Designing a nanobody against a Clostridium ATP-cone protein

The target is an ATP-cone domain-containing protein from Clostridium, and the sequence used here may be one domain of it. The site is a largely helical surface, partly hydrophobic and partly charged, with some strand and loop residues alongside.

Target sequence: MNVIKKDGSIQNLNIEKIQTSIINASNDINFSLNSSDIKDISNEIITVLNKIRKDNTSTYELVGITIKSLIKLGFRDIAKSYFSHNLI

Starting nanobody: QVQLQESGGGLVQPGGSLRLSCAASGRNFSGDPMSWFRQAPGKEREFVAVALDSEGTTFYADSVQGRFTVSRDDAKNTVYLQMNSLKPEDTAVYYCAIINFLSGEPGRTYWGQGTQVTVSA

The two are predicted to dock like this:
């Protein structure tokens, strides 16, 4: 799975970068995610991504999928924090 | 060509209400996040509210929670911001922003030109 970045360049999908961004968003609002929560969130992101894409996605699409996955799994406050940091 | 046009700004007294609209043209943005930002003089642009999807998912900045309501009409390709209980600190230029999530081209954020909201006694 490739990611089309804002500048048009292409990178491979790196779920660990997404996990780090989620942890940072969670820490900014004083929530502690455990490893089980991070795994569940990551699996949901990958599941959604595989349903709608085969080969390519974009940074903006990943931000959207991450936010919706967080909401679905009950992490609404983290989703708000994540949106605030990743829109720009 | 994609264009975003804000309207509905103006001068209002504290405690008053305004409703902003942002009509998008040039493509259909149904399902894409439609959001509002604002910028007061001398400050950085800040997030206000987002209608994240067509299913009613919304987020608000803490400073406007409970006073502002974002909504969308996908048939009209338009996002709205109902602003109630306005305070002087809400004075800013308000911008709509729409994020394109489509694969197959670089993603981008589209911005409107802004509409002035002034809350003053």
């Amino acid at each position: 799975m490739n990611v089309i970045k804002k500048d048009g360049s292409i990178q491979n999908l790196n779920i660990e970068k997404i996990q780090t961004s989620i942890i940072n968003a969670s820490n900014d609002i004083n929530f502690s995610l455990n490893s089980s929560d991070i795994k569940d969130i990551s699996n949901e992101i990958i599941t959604v991504l595989n349903k709608i894409r085969k080969d390519n996605t974009s940074t903006y699409e990943l931000v959207g999928i991450t936010i919706k996955s967080l909401i679905k799994l009950g992490f609404r406050d983290i989703a708000k924090s994540y949106f605030s940091h990743n829109l720009i | 060509q994609v264009q975003l046009q804000e309207s509905g700004g103006g001068l209002v007294q504290p405690g008053g209400s305004l409703r902003l609209s942002c009509a998008a043209s040039g493509r259909n943005f149904s399902g894409d996040p439609m959001s509002w930002f604002r910028q007061a003089p001398g400050k950085e642009r800040e997030f206000v509210a987002v209608a994240l999807d067509s299913e009613g998912t919304t987020f608000y900045a803490d400073s406007v929670q409970g006073r502002f309501t974002v909504s969308r009409d996908d048939a009209k390709n338009t996002v709205y911001l109902q602003m109630n209980s306005l305070k002087p600190e809400d004075t800013a230029v308000y911008y709509c922003a729409i994020i394109n999530f489509l694969s197959g081209e670089p993603g981008r954020t589209y911005w409107g030109q802004g509409t002035q909201v002034t809350v003053s006694a």

Numbering runs sequentially along each chain, with no antibody scheme. On the target, the site's helices supply Y60, E61, V63, G64, I65, I67, I71, R76, A79, K80, F83 and S84, its strands I4, N56, T57 and S58, and its loops R53, L87 and I88. All structures and binding outcomes here are computed, and none is measured. Each step makes one or two substitutions in the parent, meaning the best design so far. The first parent, the starting nanobody, cannot be placed on the target with confidence.

Step 1 combines F59I in the binder's CDR2 with R108Y in CDR3, and ranks about level with the parent. One position loses an aromatic ring while the other gains one in place of a positive charge. Neither design has a reliable pose, so there are no contacts to compare, and the parent stays.

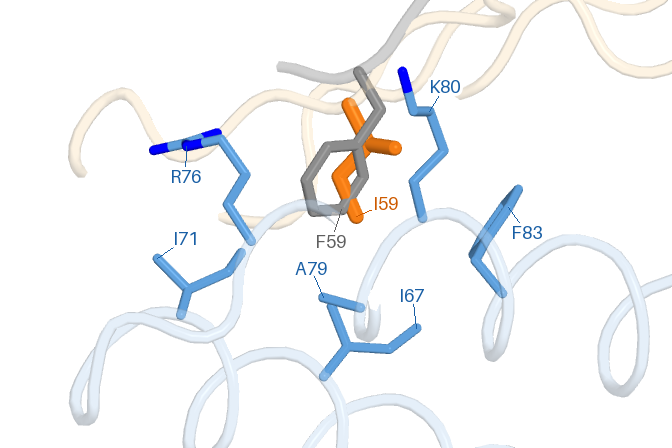
Binder F59I, with the old side chain in gray, the new one in orange, and target residues including I71, R76, K80 and F83 in blue. Here and below, any dashes link polar atoms that lie close in one sampled model; the discussion ignores those that don't recur across predictions.

Step 2 pairs V50E in CDR2 with I99V in CDR3, and predicted affinity decreases. Adding a charge and shortening a side chain both reduce hydrophobic surface, but without a dependable pose the cause is unclear. Both are dropped.

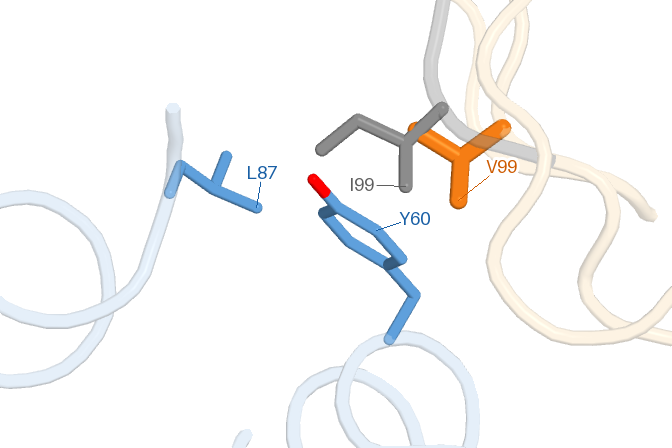
Binder I99V beside target Y60 and L87.

In step 3, I99L alone is predicted to be tolerated, with no real gain. Leucine has the same size as isoleucine but branches one carbon farther from the backbone. The binder's placement remains uncertain, and the starting design continues as parent.

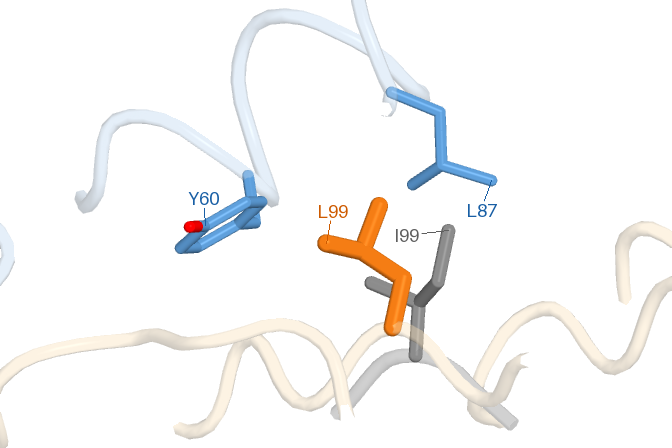
Binder I99L with target Y60 and L87.

Step 4 makes T57I in CDR2 and L102D in CDR3, leaving predicted affinity about unchanged. One loop becomes more hydrophobic and the other more acidic, yet no clear binding mode emerges. Neither substitution is kept.

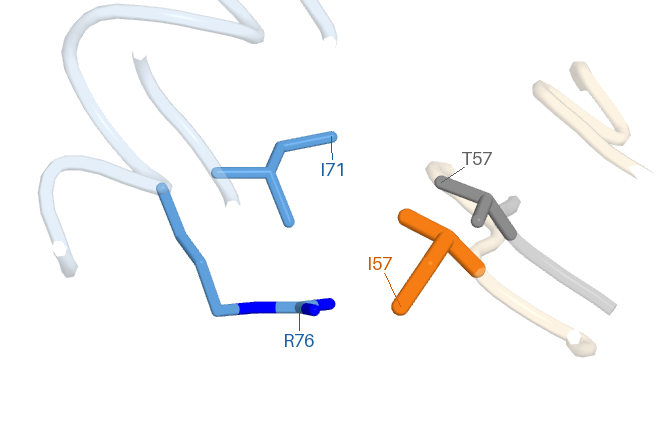
Binder T57I near target I71 and R76.

Step 5 introduces F101M and T109I, both in CDR3, and the design ranks higher. There is now a credible pose, in which binder M101 lies against target G64 and I65, and binder I109 against target Y60 and L87. Flexible methionine may fit the shallow surface over a helical glycine better than a rigid ring does, while isoleucine replaces a hydroxyl with hydrocarbon beside hydrophobic partners. The credit cannot be divided, and both enter the new parent.

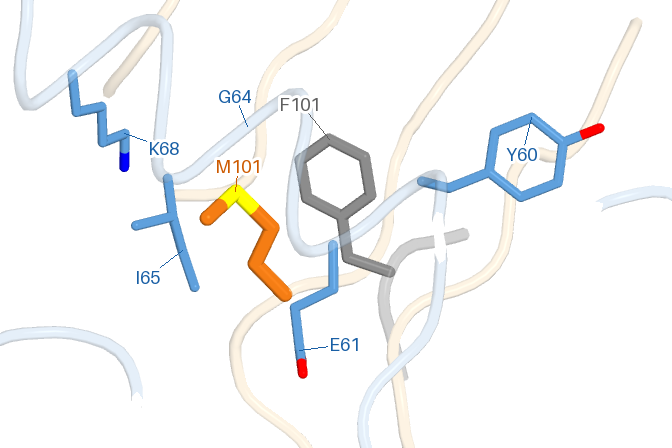
Binder F101M with target Y60, E61, G64, I65 and K68.

Step 6, R108N in CDR3, ranks about the same as the parent. Arginine and asparagine each only graze target S58 and Y60, which suggests that the long, positive side chain contributes little. The parent is unchanged.

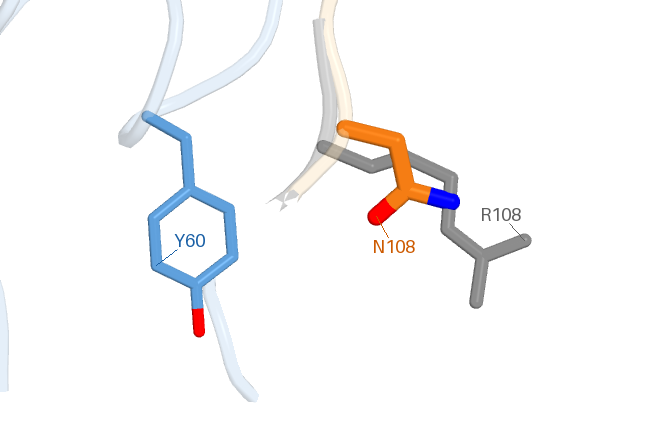
Binder R108N next to target Y60.

Step 7 combines S35R in CDR1 with I99V and is predicted to be damaging. In the parent, binder S35 sits against target F83, and binder I99 against target Y60 and L87, whereas the variant has no reliable placement. Arginine may be too large for the serine's space, and valine may fall short of its partners. Either could be responsible, and both are discarded.

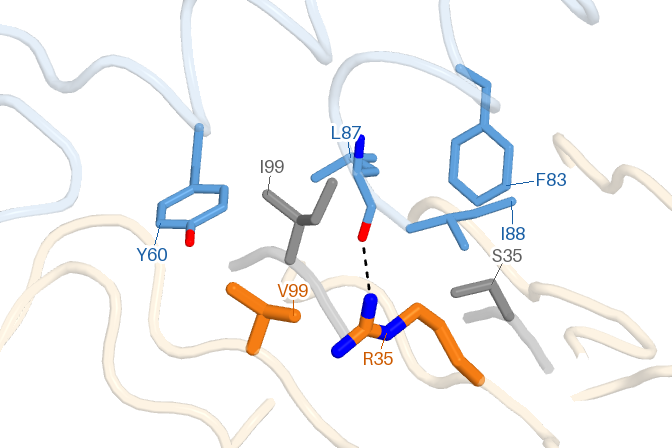
Binder S35R and I99V among target Y60, F83, L87 and I88.

With F59Y in step 8, predicted affinity decreases sharply. Binder F59 nestles among target I71, R76, A79 and K80, where the hydrocarbon stems of arginine and lysine can help surround a ring. Tyrosine adds only a hydroxyl, yet the pose becomes uncertain. The likely reading is that this spot lacks room or a partner for that polar group, so F59 stays.

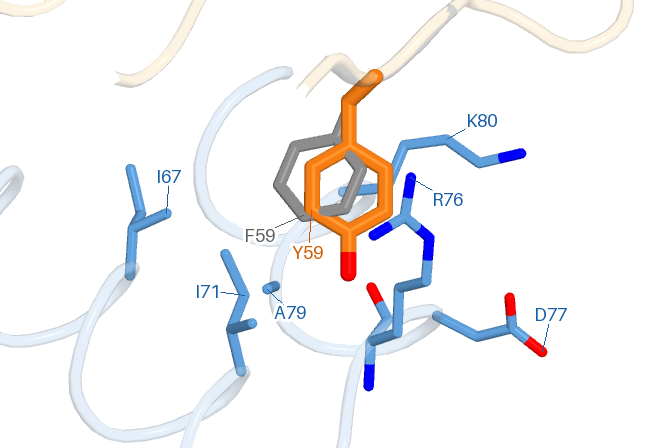
Binder F59Y laid onto the parent's pose, with target residues including I71, R76, A79 and K80.

Step 9 makes S35T and F59L, and ranks lower. Binder T35 only brushes target F83 and L87, where serine rests firmly on F83. Binder L59 loses target I71 and R76 and keeps just a light touch on A79 and K80. Farther away, binder R45, S103 and P106 lose their contacts with target I88, R53 and N56, respectively. A poorer local fit may be shifting the whole nanobody, and the pair is dropped.

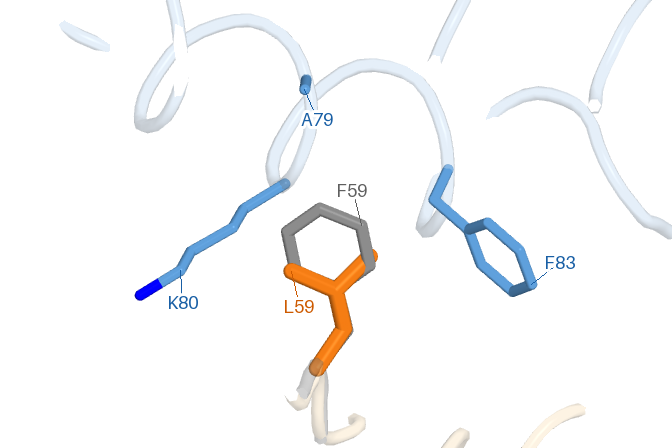
Binder F59L with target A79, K80 and F83, the parent laid onto the variant's pose.

Step 10 joins L52I in CDR2 to R108N, and predicted affinity increases. Binder L52 presses on target I67, while I52 makes lighter contact spread over target I67, K68, I71 and F83. Binder position 108 still skims target S58 and Y60. Since R108N alone makes no difference to this same parent, L52I probably supplies the gain, though such light contacts do not fully explain it. Both are carried forward.

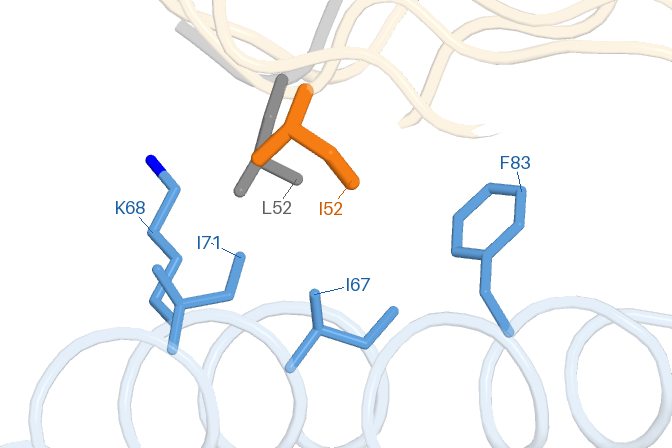
Binder L52I facing target I67, K68, I71 and F83.

In step 11, G107K in CDR3 ranks far worse. The backbone of binder G107 hydrogen-bonds to target S58 and E61, and with lysine the complex is no longer modelled with confidence. Lysine near a glutamate might look attractive, but this close backbone approach probably depends on glycine's small size or conformational freedom. The glycine is retained.

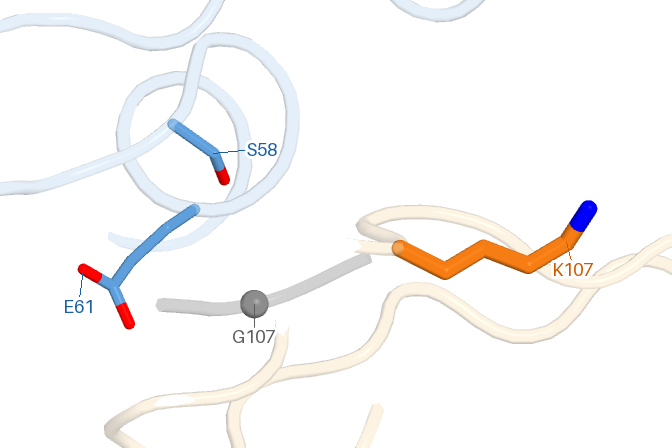
Binder G107K laid onto the parent's pose beside target S58 and E61.

Step 12, G31L in CDR1 together with F59L, is predicted to be severely damaging. Binder G31 lies just within reach of target K68, and F59 fills its place among target I71, R76, A79 and K80, but the variant has no trustworthy pose. Losing the ring is a plausible cause, as in step 9, although leucine at 31 could also crowd the interface or distort CDR1. Neither is kept.

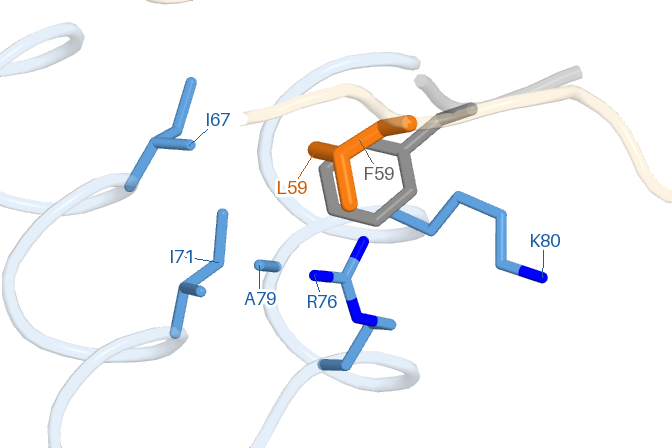
Binder F59L with target I67, I71, R76, A79 and K80.

Step 13 makes V50T, and the design ranks lower. Threonine has nearly the shape of valine and still rests on target F83, but binder framework residue W111 loses its packing with target I88. Burying a hydroxyl against an aromatic ring probably carries a desolvation cost that a methyl avoids. The parent stands.

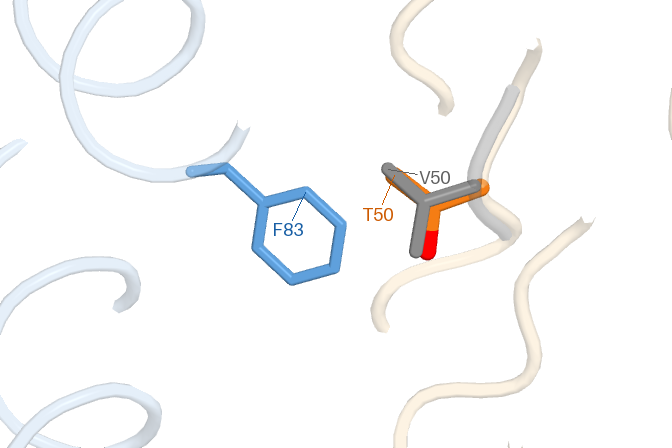
Binder V50T against target F83.

For G104W in CDR3, step 14, predicted affinity decreases greatly. Binder G104 makes a backbone hydrogen bond to target R53, and the tryptophan variant cannot be placed reliably. The broad, rigid indole may be hard to accommodate while the loop holds that bond. It is not carried forward.

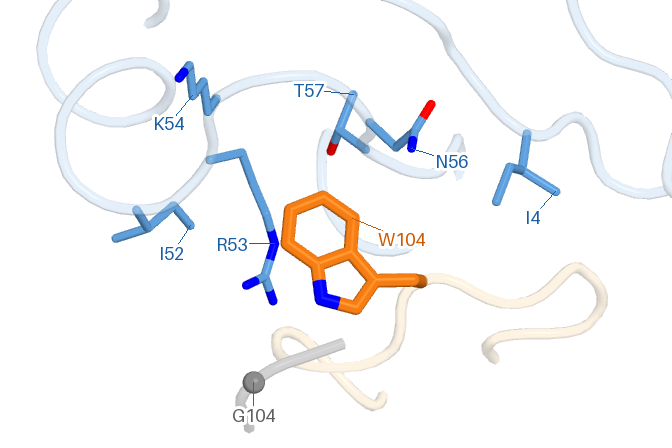
Binder G104W laid onto the parent's pose, with target residues including I4, R53, N56 and T57.

Step 15 makes I99L on the current parent, and it ranks far higher. Leucine contacts target Y60 and L87 just as isoleucine does, so the partners alone do not explain the gain, though the shifted branch may fit them more snugly. The same substitution makes no difference in step 3, suggesting that such a shape adjustment counts only once the binder has a defined pose. L99 joins the parent.

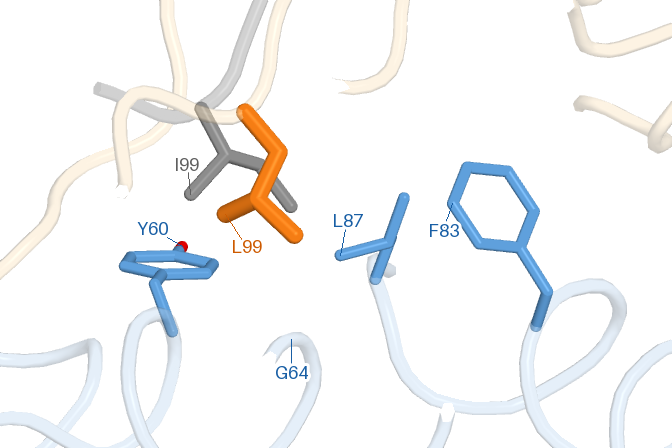
Binder I99L among target Y60, G64, F83 and L87.

Step 16 pairs F59G with S103R in CDR3 and is predicted to be strongly damaging. Binder position 59 gives up its packing on target I71, R76, A79 and K80 for a faint contact with K80. The backbone hydrogen bond from binder 103 to target R53 fades to a slight touch, and binder R45 leaves target I88. Removing the ring and bringing like charges together could both contribute. The pair is discarded.

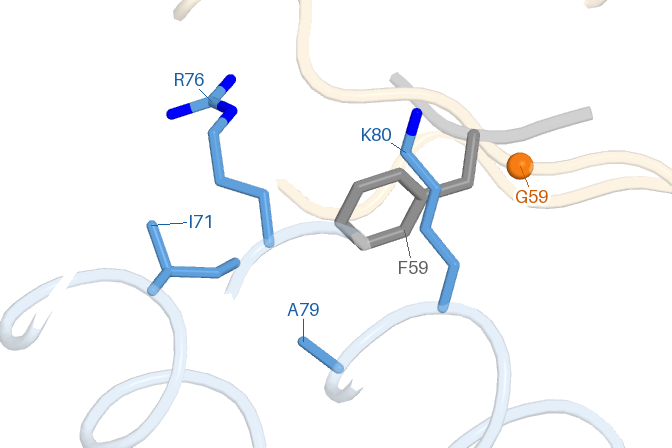
Binder F59G with target I71, R76, A79 and K80.

Step 17 combines V50G and G104R, and is predicted to be advantageous. Binder G50 has no stable target contact, and packing around target F83 rearranges: binder V50 and F37 no longer cover it, while F59 now reaches it. Binder R104 keeps the backbone hydrogen bond to target R53, so glycine is not essential there. Removing the valine may let F83 settle differently, and flexible arginine may swing clear where tryptophan cannot. Neither substitution is tested alone, and both pass into the parent.

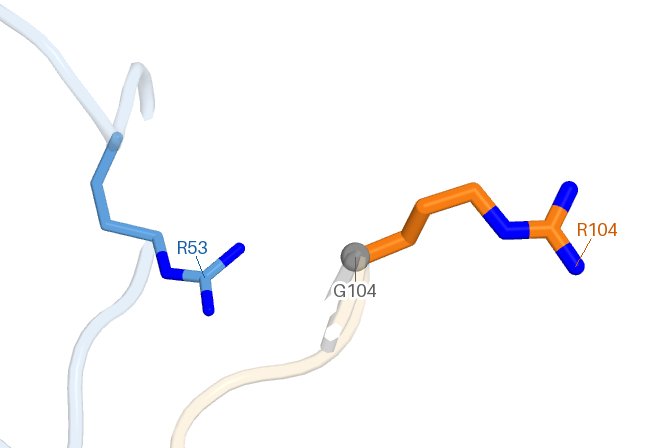
Binder G104R beside target R53.

In step 18, L102G ranks better. Binder L102 has no persistent contact with the target, whereas G102 lightly touches target R53 and E61. Binder L99 also gains packing on target V63 and L87, the latter a contact seen earlier as well. Shedding an unused hydrophobic side chain may let CDR3 settle closer, and this design becomes the parent.

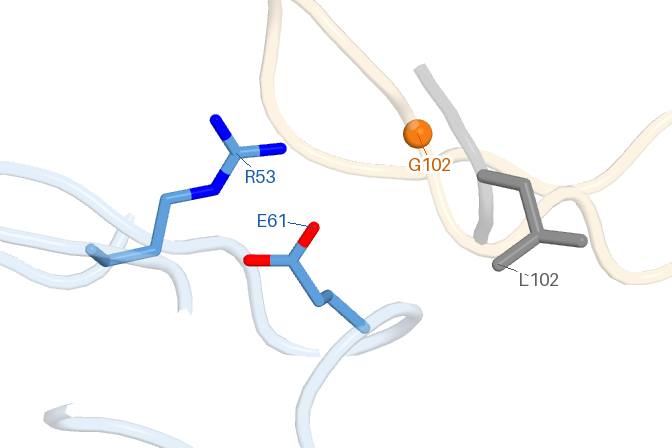
Binder L102G with target R53 and E61, the parent laid onto the variant's pose.

Step 19, R104E, is predicted to be tolerated, ranking about level. The backbone hydrogen bond to target R53 gives way to a marginal contact, and no salt bridge appears despite the opposite charges. Charge at binder position 104 seems to matter little, and the parent keeps R104.

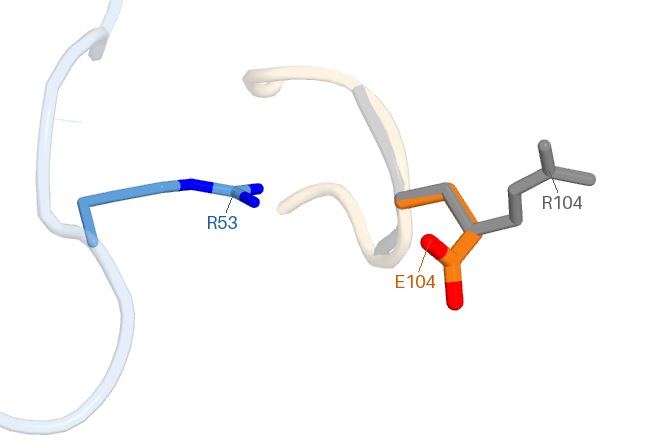
Binder R104E next to target R53.

The best design overall comes from step 18 and carries V50G, L52I, I99L, F101M, L102G, G104R, R108N and T109I. It ranks far better than the start, and its interface is predicted with confidence.

Final sequence: QVQLQESGGGLVQPGGSLRLSCAASGRNFSGDPMSWFRQAPGKEREFVAGAIDSEGTTFYADSVQGRFTVSRDDAKNTVYLQMNSLKPEDTAVYYCAILNMGSREPGNIYWGQGTQVTVSA

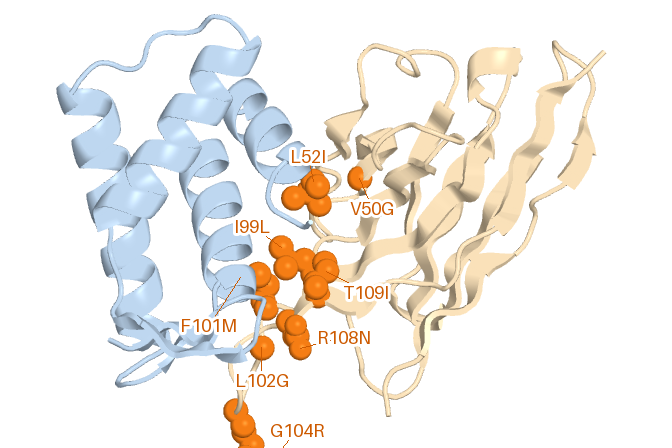
The whole final complex, with the target in pale blue, the binder in pale orange, and side chains that differ from the start as orange spheres.

Against this target, the predictions favor close, mostly hydrophobic packing. In CDR3 that means nonaromatic, nonpolar side chains: L99 on target Y60, V63 and L87, M101 on target G64 and I65, and I109 on target Y60 and L87. Binder P33, S35, F47 and I52 surround target F83, while framework residues F37, R45 and W111 cover the target's L87 and I88 end. Binder position 59 does best as phenylalanine, set among target I71, R76, A79 and K80. Beside it, the backbones of binder T58 and Y60 hydrogen-bond to target R76 and K80, respectively, and binder D62 forms a salt bridge with that lysine.

At the polar edge, the predictions favor backbone contacts over charge matching. Binder residues 103 to 105 hydrogen-bond through their backbone to target R53, P106 lies on target N56, T57 and S58, and G107 bonds to target S58 and E61. Glycine is preferred at binder 102 and 107, while 104 accepts arginine or glutamate and 108 accepts arginine or asparagine.

The predictions argue against replacing F59 once the pose is established, and against threonine at binder 50, tryptophan at 104 or lysine at 107. Enlarging G31, S35 or S103, putting a charge at 50 and shortening 99 to valine also look unfavorable, although that evidence comes only from paired substitutions.